The starting design is a 121-residue nanobody that finds no well-defined position on its target, the large ribosomal subunit protein uL24.

Target sequence: MATNNGAGKARHKFHVKKGDTVQVISGKDKGKVGKVSEVLPTAGKVIVEGVNMQTKHVKPQGDQQGQTLRREAPIYSCKVMLYSDKKKQASRVGHTVTDAGKKVRVLKKTGEILDK

Starting nanobody: QVQLVESGGGLVQPGGSLRLSCAASGITGNIVAMGWYRQAPGKQRELVARSLSGVTTTYADSVKGRFTISRDNDKSTVYLQMNSLKPEDTAVYYCNIVIFNPEGFPNEDSWGQGTQVTVSS

Folding the sequences together gives this model.
Amino acid sequence: MATNNGAGKARHKFHVKKGDTVQVISGKDKGKVGKVSEVLPTAGKVIVEGVNMQTKHVKPQGDQQGQTLRREAPIYSCKVMLYSDKKKQASRVGHTVTDAGKKVRVLKKTGEILDK
Amino acid sequence: QVQLVESGGGLVQPGGSLRLSCAASGITGNIVAMGWYRQAPGKQRELVARSLSGVTTTYADSVKGRFTISRDNDKSTVYLQMNSLKPEDTAVYYCNIVIFNPEGFPNEDSWGQGTQVTVSS
């Protein structure tokens, strides 16, 4: 289920890019929507703002007071879908070719072009 | 059923400030997005400010630096602080809340009735 395999299998196209808005469709953060801040294609993971928040306690050092840090940890890309702000819903990604011949991503449910 | 009630609109002189409030009731799921839209006469409704699950915020270019979206920590209330108002900001302002639909159908998209903001000298 959560298996990553970069060897021995044909690599599926990674559907998410940095800057995309996505909705979490499974797991503990199901329903959350956020912007993709980082893509980890080899691991098949993404970092999404406000999703999979982890708390790290930084110990006191010298004169520095200890502190608590919150940051996003990676999640598998299969747990997210592209989100349309205009239609307020998640959508699968397809592809189309522009008048200029450029292959771009499109939201299947809405027809919105993602790569301009 | 989600109900949204906007308030805080009114008549104000250029350079003035208003704070819009949107009280939500009947929320039965996780909030996906909260936002403010506006529609001037003869124009299409446009995004003013949007907060995605409370982390990512987006503002229309025409209001950046002047408007701030925020949320009451203890309430289902979202605010729009509008500073340095201009005649071009005159419009009906609508609150929008999107609720997660775990059934896989489109998320629940709810709109308020709108509150009039008029900026005139």
């Amino acid at each position: 289920m959560a298996t990553n395999n970069g060897a021995g299998k044909a690599r599926h196209k990674f559907h998410v890019k940095k800057g995309d808005t996505v909705q979490v469709i499974s797991g503990k953060d199901k329903g959350k929507v956020g912007k993709v801040s980082e893509v980890l294609p080899t691991a098949g993971k993404v970092i999404v703002e406000g999703v999979n928040m982890q708390t790290k306690h930084v110990k006191p050092q010298g004169d520095q007071q200890g502190q608590t840090l919150r940051r996003e940890a990676p999640i598998y890309s299969c747990k997210v879908m592209l989100y349309s702000d205009k239609k307020k819903q998640a959508s699968r990604v397809g592809h189309t070719v522009t008048d200029a011949g450029k292959k771009v991503r499109v939201l299947k449910k809405t027809g919105e072009i993602l790569d301009k | 059923q989600v109900q949204l009630v906007e308030s805080g609109g009114g008549l104000v002189q250029p350079g003035g400030s208003l704070r819009l409030s949107c009280a939500a009731s009947g929320i039965t799921g996780n909030i996906v997005a909260m936002g403010w839209y506006r529609q001037a006469p003869g124009k299409q409704r446009e995004l003013v400010a949007r907060s995605l699950s409370g982390v990512t915020t987006t503002y229309a270019d025409s209001v950046k630096g002047r408007f701030t979206i925020s949320r009451d920590n203890d309430k289902s209330t979202v605010y729009l602080q509008m500073n340095s108002l201009k005649p071009e900001d005159t419009a009906v302002y609508y609150c929008n809340i999107v609720i997660f639909n775990p059934e896989g159908f489109p998320n629940e998209d709810s709109w308020g009735q709108g509150t009039q903001v008029t900026v005139s000298s």

All structures and binding effects here are computed, and none is measured. Residues are numbered sequentially along each chain, not by an antibody scheme. Each trial mutates the incumbent, the best nanobody so far.

## Trial 1: position 53

Mutating serine 53 to arginine, in CDR2, is predicted to weaken binding. A small hydroxyl gives way to a long, positive side chain, but neither version docks reliably enough for contacts to explain the loss.

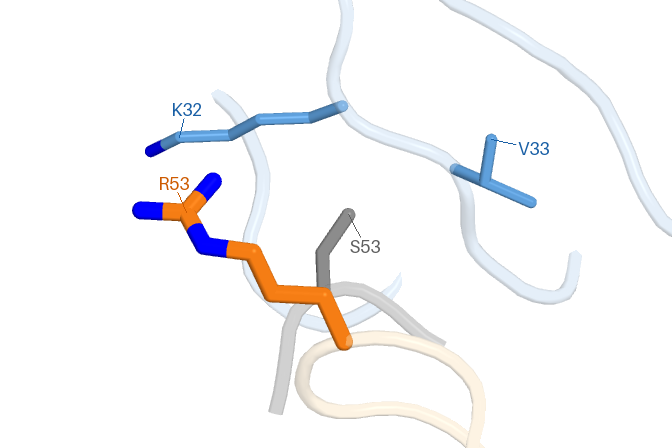
Serine 53 to arginine, with the old side chain in gray, the new in orange, and target Lys32 and Val33 in blue. These views use one predicted model apiece and draw its polar contacts as dashes; the description keeps to bonds found in a majority of the models.

## Trial 2: positions 56, 100 and 106

Threonine 56 to histidine in CDR2, with phenylalanine 100 to arginine and proline 106 to aspartate in CDR3, lowers predicted affinity. CDR3 trades two nonpolar rings for charges. The placement remains uncertain, and no single mutation can be blamed.

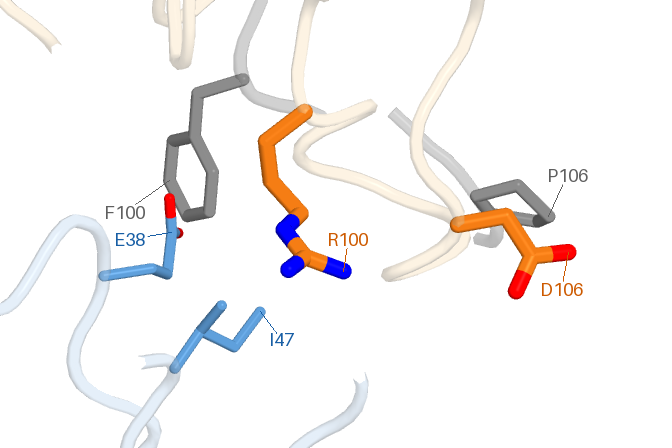
Phenylalanine 100 to arginine and proline 106 to aspartate, with target Glu38 and Ile47, the old binder overlaid on the new pose.

## Trial 3: positions 52 and 54

For leucine 52 to phenylalanine plus glycine 54 to proline, the predicted effect is negative. The pair gives CDR2 an aromatic ring and a stiffer backbone without settling the nanobody on the target.

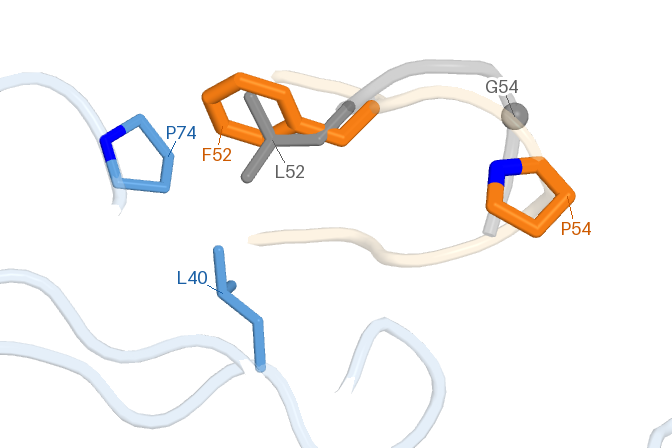
Leucine 52 to phenylalanine and glycine 54 to proline, with target Leu40 and Pro74, the old binder overlaid on the new pose.

## Trial 4: position 109

Aspartate 109 to glutamine is expected to reduce affinity. Removing a negative charge from CDR3 could be costly against such a lysine-rich target, though there is no dependable pose to test that idea.

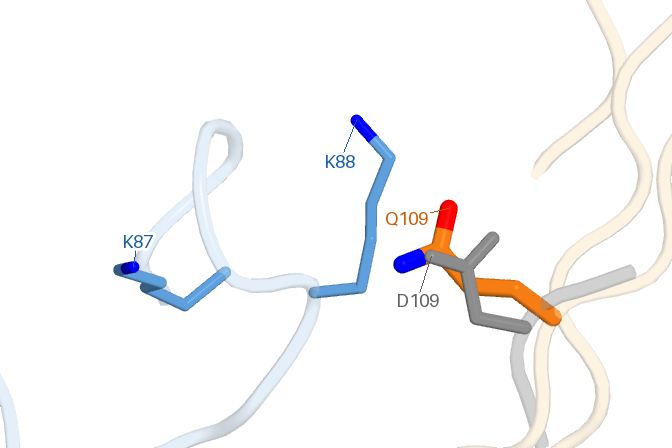
Aspartate 109 to glutamine, with target Lys87 and Lys88.

## Trial 5: position 53

With serine 53 to proline, predicted affinity is lower. Proline removes a backbone hydrogen-bond donor and restricts CDR2, but the docking is too uncertain to show whether either matters. The starting design remains the incumbent.

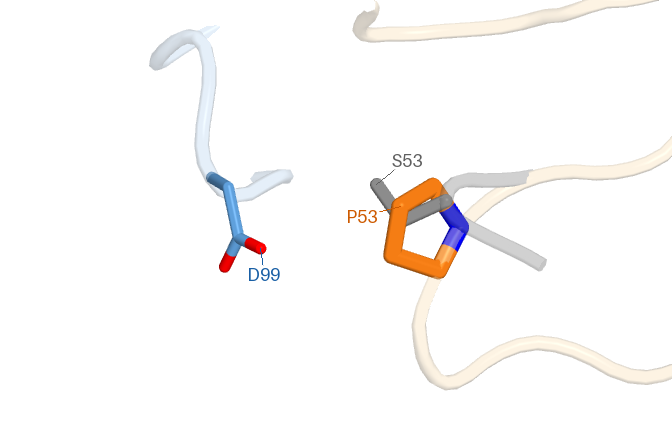
Serine 53 to proline, with target Asp99, the old binder overlaid on the new pose.

## Trial 6: positions 52, 54 and 56

Leucine 52 to phenylalanine, glycine 54 to proline and threonine 56 to leucine together improve the modelled interface, and all three carry forward. The nanobody now has a credible pose. Its Phe52 rests against target Val33, Tyr83 and Asp85, and its Leu56 lies along the target strand formed by Val33, Gly34 and Lys35. Pro54 makes no consistent contact.

Only Leu56 distinguishes this design from trial 3, so it makes the difference in this background. Leucine probably covers the strand's nonpolar surface better than the shorter, polar threonine. Whether it would suffice alone is untested.

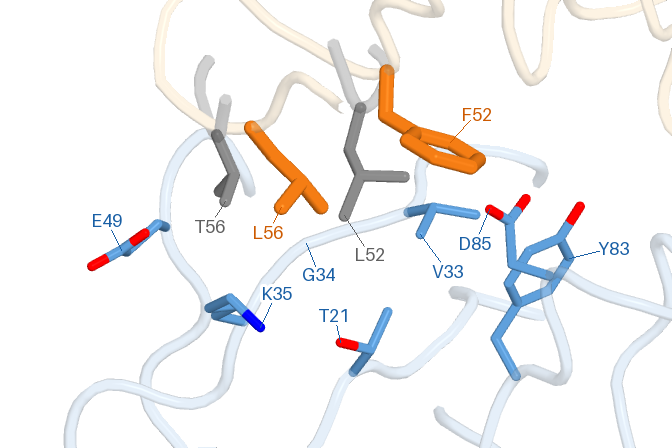
Threonine 56 to leucine and leucine 52 to phenylalanine, with target residues including Val33, Gly34, Lys35, Tyr83 and Asp85.

## Trial 7: positions 104 and 107

Glycine 104 to lysine with asparagine 107 to phenylalanine is predicted to weaken binding greatly, and the pose becomes uncertain. In the incumbent, Gly104 has no steady partner, whereas Asn107 hydrogen-bonds to the backbone of target Lys88 through both its main chain and its side chain. Phenylalanine cannot replace the side-chain bond, a plausible cause, though the new lysine may contribute.

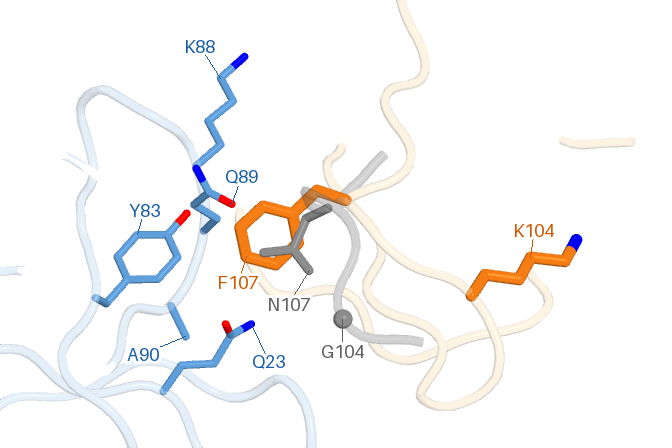
Asparagine 107 to phenylalanine and glycine 104 to lysine, overlaid on the earlier pose, with target Gln23, Tyr83, Lys88, Gln89 and Ala90.

## Trial 8: positions 30 and 56

Predicted affinity is far lower after asparagine 30 to arginine, in CDR1, and leucine 56 to serine. The incumbent's Asn30 hydrogen-bonds to the backbone of target Lys30, and arginine may be too long to do the same. Serine offers little of leucine's surface to the target strand. Either change could explain why the variant has no clear placement.

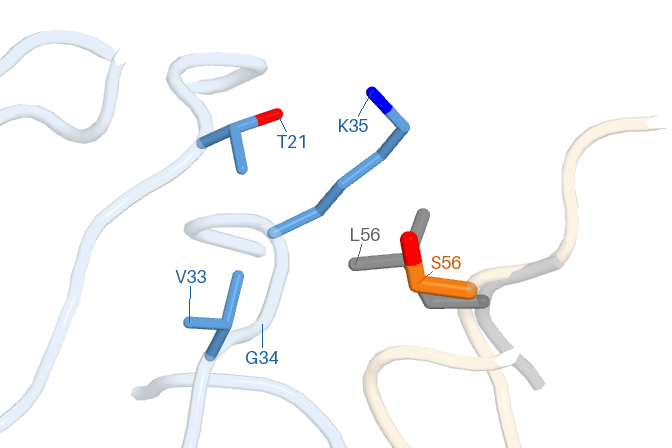
Leucine 56 to serine, overlaid on the earlier pose, with target Thr21, Val33, Gly34 and Lys35.

## Trial 9: positions 52 and 107

Phenylalanine 52 to isoleucine and asparagine 107 to glutamine make the modelled interface deteriorate sharply, leaving no reliable pose. Both keep their broad chemistry, which suggests that shape matters. Isoleucine lacks the flat ring that meets target Val33 and Tyr83, and glutamine's extra methylene may misplace the amide that bonds to the backbone of target Lys88.

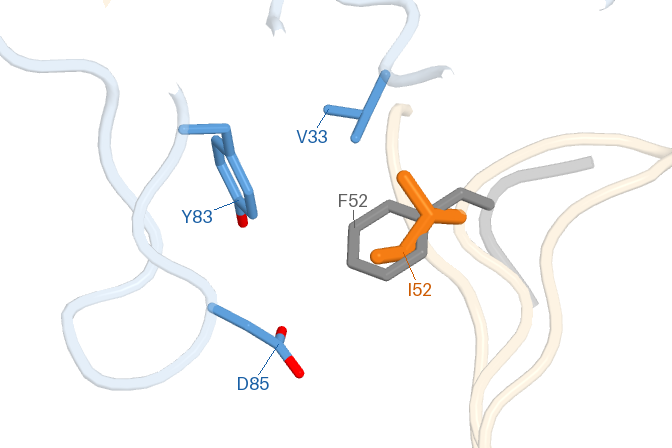
Phenylalanine 52 to isoleucine, overlaid on the earlier pose, with target Val33, Tyr83 and Asp85.

## Trial 10: position 96

Asparagine 96 to tyrosine, at the base of CDR3, has a negative predicted effect. Both residues only graze target Lys88, so the ring adds no useful contact. Meanwhile, binder Val32 loses its packing against target Tyr83, perhaps because the extra bulk shifts the neighbouring loop.

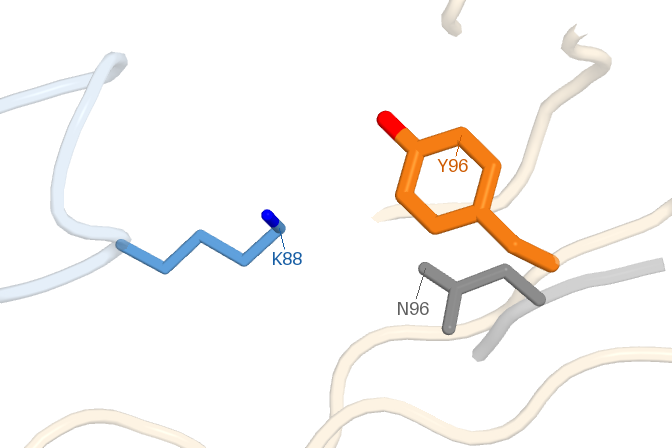
Asparagine 96 to tyrosine, with target Lys88.

## Trial 11: positions 56, 106 and 107

Combining leucine 56 to isoleucine, proline 106 to isoleucine and asparagine 107 to glycine is expected to reduce affinity severely, and the docking loses definition. Isoleucine branches closer to the backbone than Leu56 and may fit the target strand less well. CDR3 gives up both the proline lying against target Gln89 and the amide bonded to target Lys88, and probably grows more flexible. These effects cannot be separated.

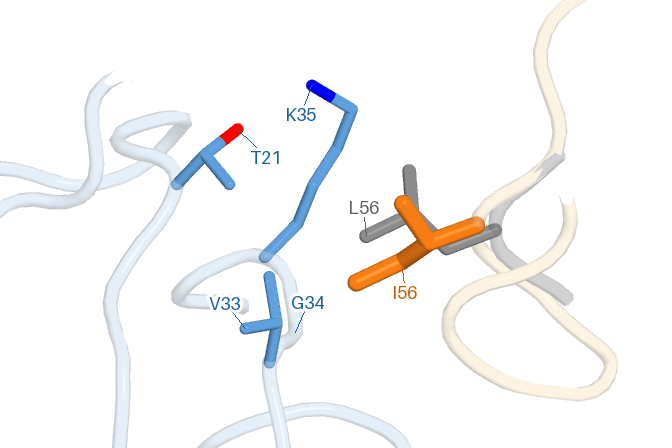
Leucine 56 to isoleucine, overlaid on the earlier pose, with target Thr21, Val33, Gly34 and Lys35.

## Trial 12: position 109

With aspartate 109 to leucine alone, predicted affinity is much lower. The incumbent's Asp109 lies against target Lys88 and forms a salt bridge with it. Leucine has a similar branched shape but no charge, and the variant no longer docks convincingly. That points to the charge pair as an anchor.

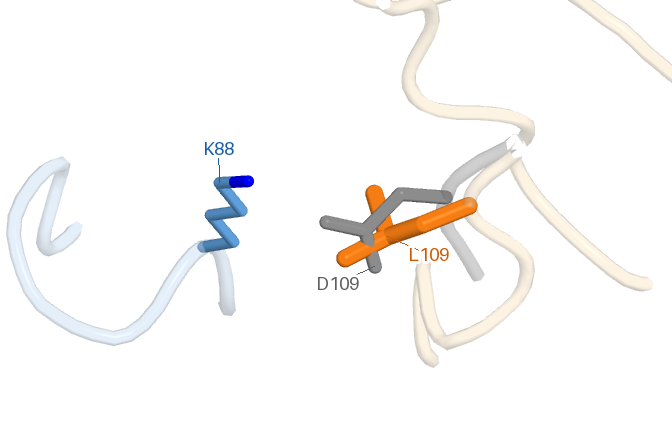
Aspartate 109 to leucine, overlaid on the earlier pose, with target Lys88.

## Trial 13: positions 50 and 56

For arginine 50 to tyrosine with leucine 56 to methionine, the predicted effect is strongly negative. Tyrosine cannot keep the salt bridge from binder Arg50 to target Asp85, and the more flexible methionine may sit less firmly on the target strand. No trustworthy pose remains to show which matters more.

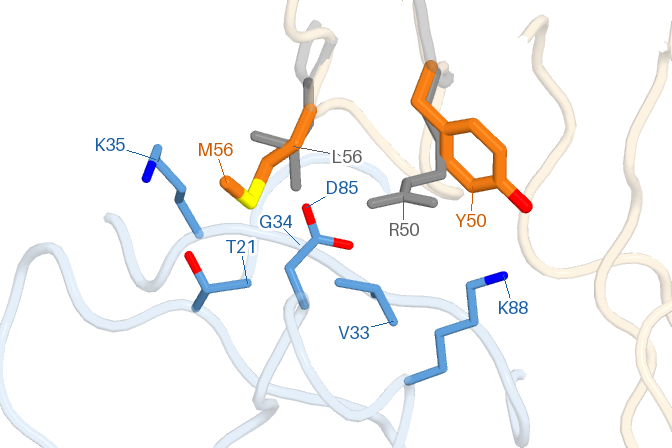
Leucine 56 to methionine and arginine 50 to tyrosine, overlaid on the earlier pose, with target residues including Val33, Lys35 and Asp85.

## Trial 14: position 104

Glycine 104 to serine is predicted to strengthen binding, and this variant becomes the incumbent. Neither residue consistently touches the target, so the effect looks indirect, perhaps through a less flexible CDR3.

The contacts change elsewhere. Binder Ser53 gains a backbone-to-backbone hydrogen bond with target Val33, and Pro54 now meets target Lys32 and Gly50. In exchange, binder Val32 parts from target Tyr83, Leu56 from target Val33, and Phe100 from target Gln23.

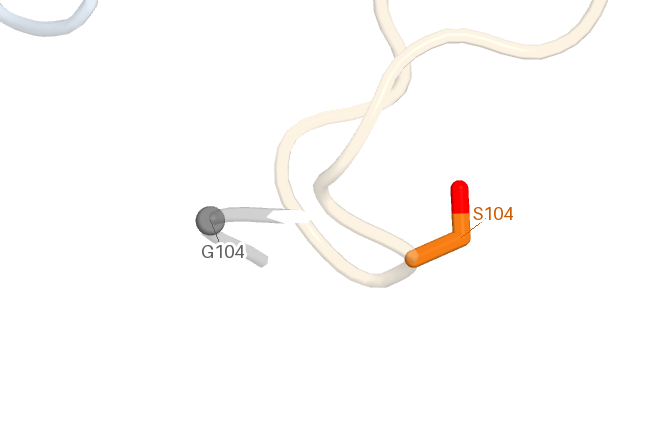
Glycine 104 to serine, the old binder overlaid on the new pose, with no target residue near enough to draw.

## Trial 15: positions 53 and 106

Serine 53 to asparagine with proline 106 to arginine is expected to enhance affinity, and both are kept. Asn53 preserves the backbone bond to target Val33. Arg106 gives up proline's packing against target Gln89 and approaches target Lys109, a like charge that would ordinarily repel it.

These local contacts do not explain the gain. Binder Asn96 acquires a hydrogen bond to target Lys88, which may help, although binder Val98 stops packing against that lysine.

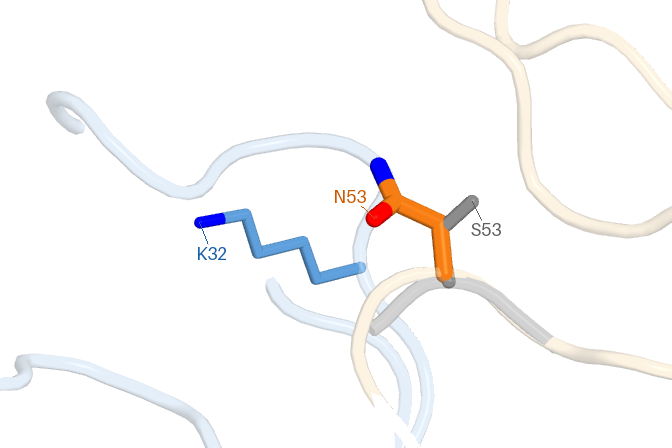
Serine 53 to asparagine, with target Lys32.

## Trial 16: positions 50, 52 and 100

After arginine 50 to tryptophan, phenylalanine 52 to isoleucine and phenylalanine 100 to tryptophan, the modelled interface deteriorates badly, and the placement is again unresolved. The binder loses the charge that pairs with target Asp85 and the ring that covers target Val33 and Tyr83. Tryptophan may also be too bulky where Phe100 meets target Lys30 and Gly31. Any of these could contribute.

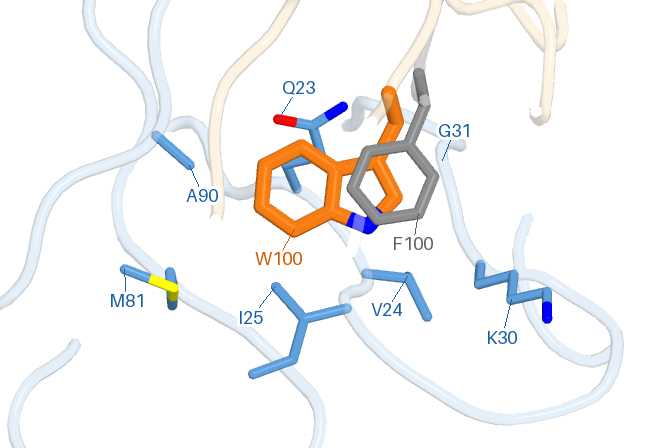
Phenylalanine 100 to tryptophan, with target residues including Gln23, Ile25, Lys30 and Gly31.

## The final design and what the target wants

The best design is the incumbent from trial 15, with predicted affinity far higher than at the start and an interface modelled with moderate confidence. Its new residues are Phe52, Asn53, Pro54, Leu56, Ser104 and Arg106.

Final nanobody: QVQLVESGGGLVQPGGSLRLSCAASGITGNIVAMGWYRQAPGKQRELVARSFNPVLTTYADSVKGRFTISRDNDKSTVYLQMNSLKPEDTAVYYCNIVIFNPESFRNEDSWGQGTQVTVSS

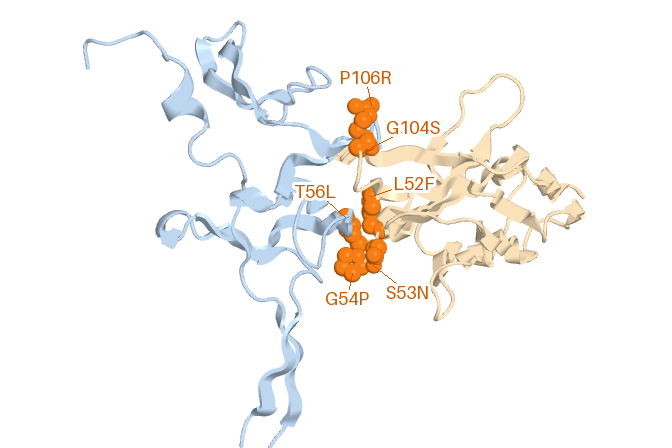
The final complex, with the target in pale blue, the binder in pale orange, and side chains that differ from the start as orange spheres.

The predictions favor a CDR2 that covers the target strand around Val33 with closely fitting nonpolar groups. Leucine at binder position 56, against target Gly34 and Lys35, has the most direct support. Beside it, aromatic Phe52 meets target Val33 and Tyr83, the backbone at 53 bonds to the strand, and Pro54 and Val55 rest on the target loop around Gly50.

They also favor complementary charges and precise hydrogen bonds. Binder Asp109 pairs with target Lys88 and binder Arg50 with target Asp85, though only the first pair is tested alone. The binder's short amides supply hydrogen bonds: Asn30 to the backbone of target Lys30, Asn96 to target Lys88, and Asn107 to target Gln23 and the Lys88 backbone. Binder Phe100 and Pro102 add packing around target Lys30, and serine is preferred to glycine at 104 despite having no steady contact.

The models argue against removing the acid at 109 or putting tyrosine at 96. Replacing Arg50, Phe52, Leu56 or Asn107 also looks risky, even with similar side chains, although those large predicted losses all come from combined mutations.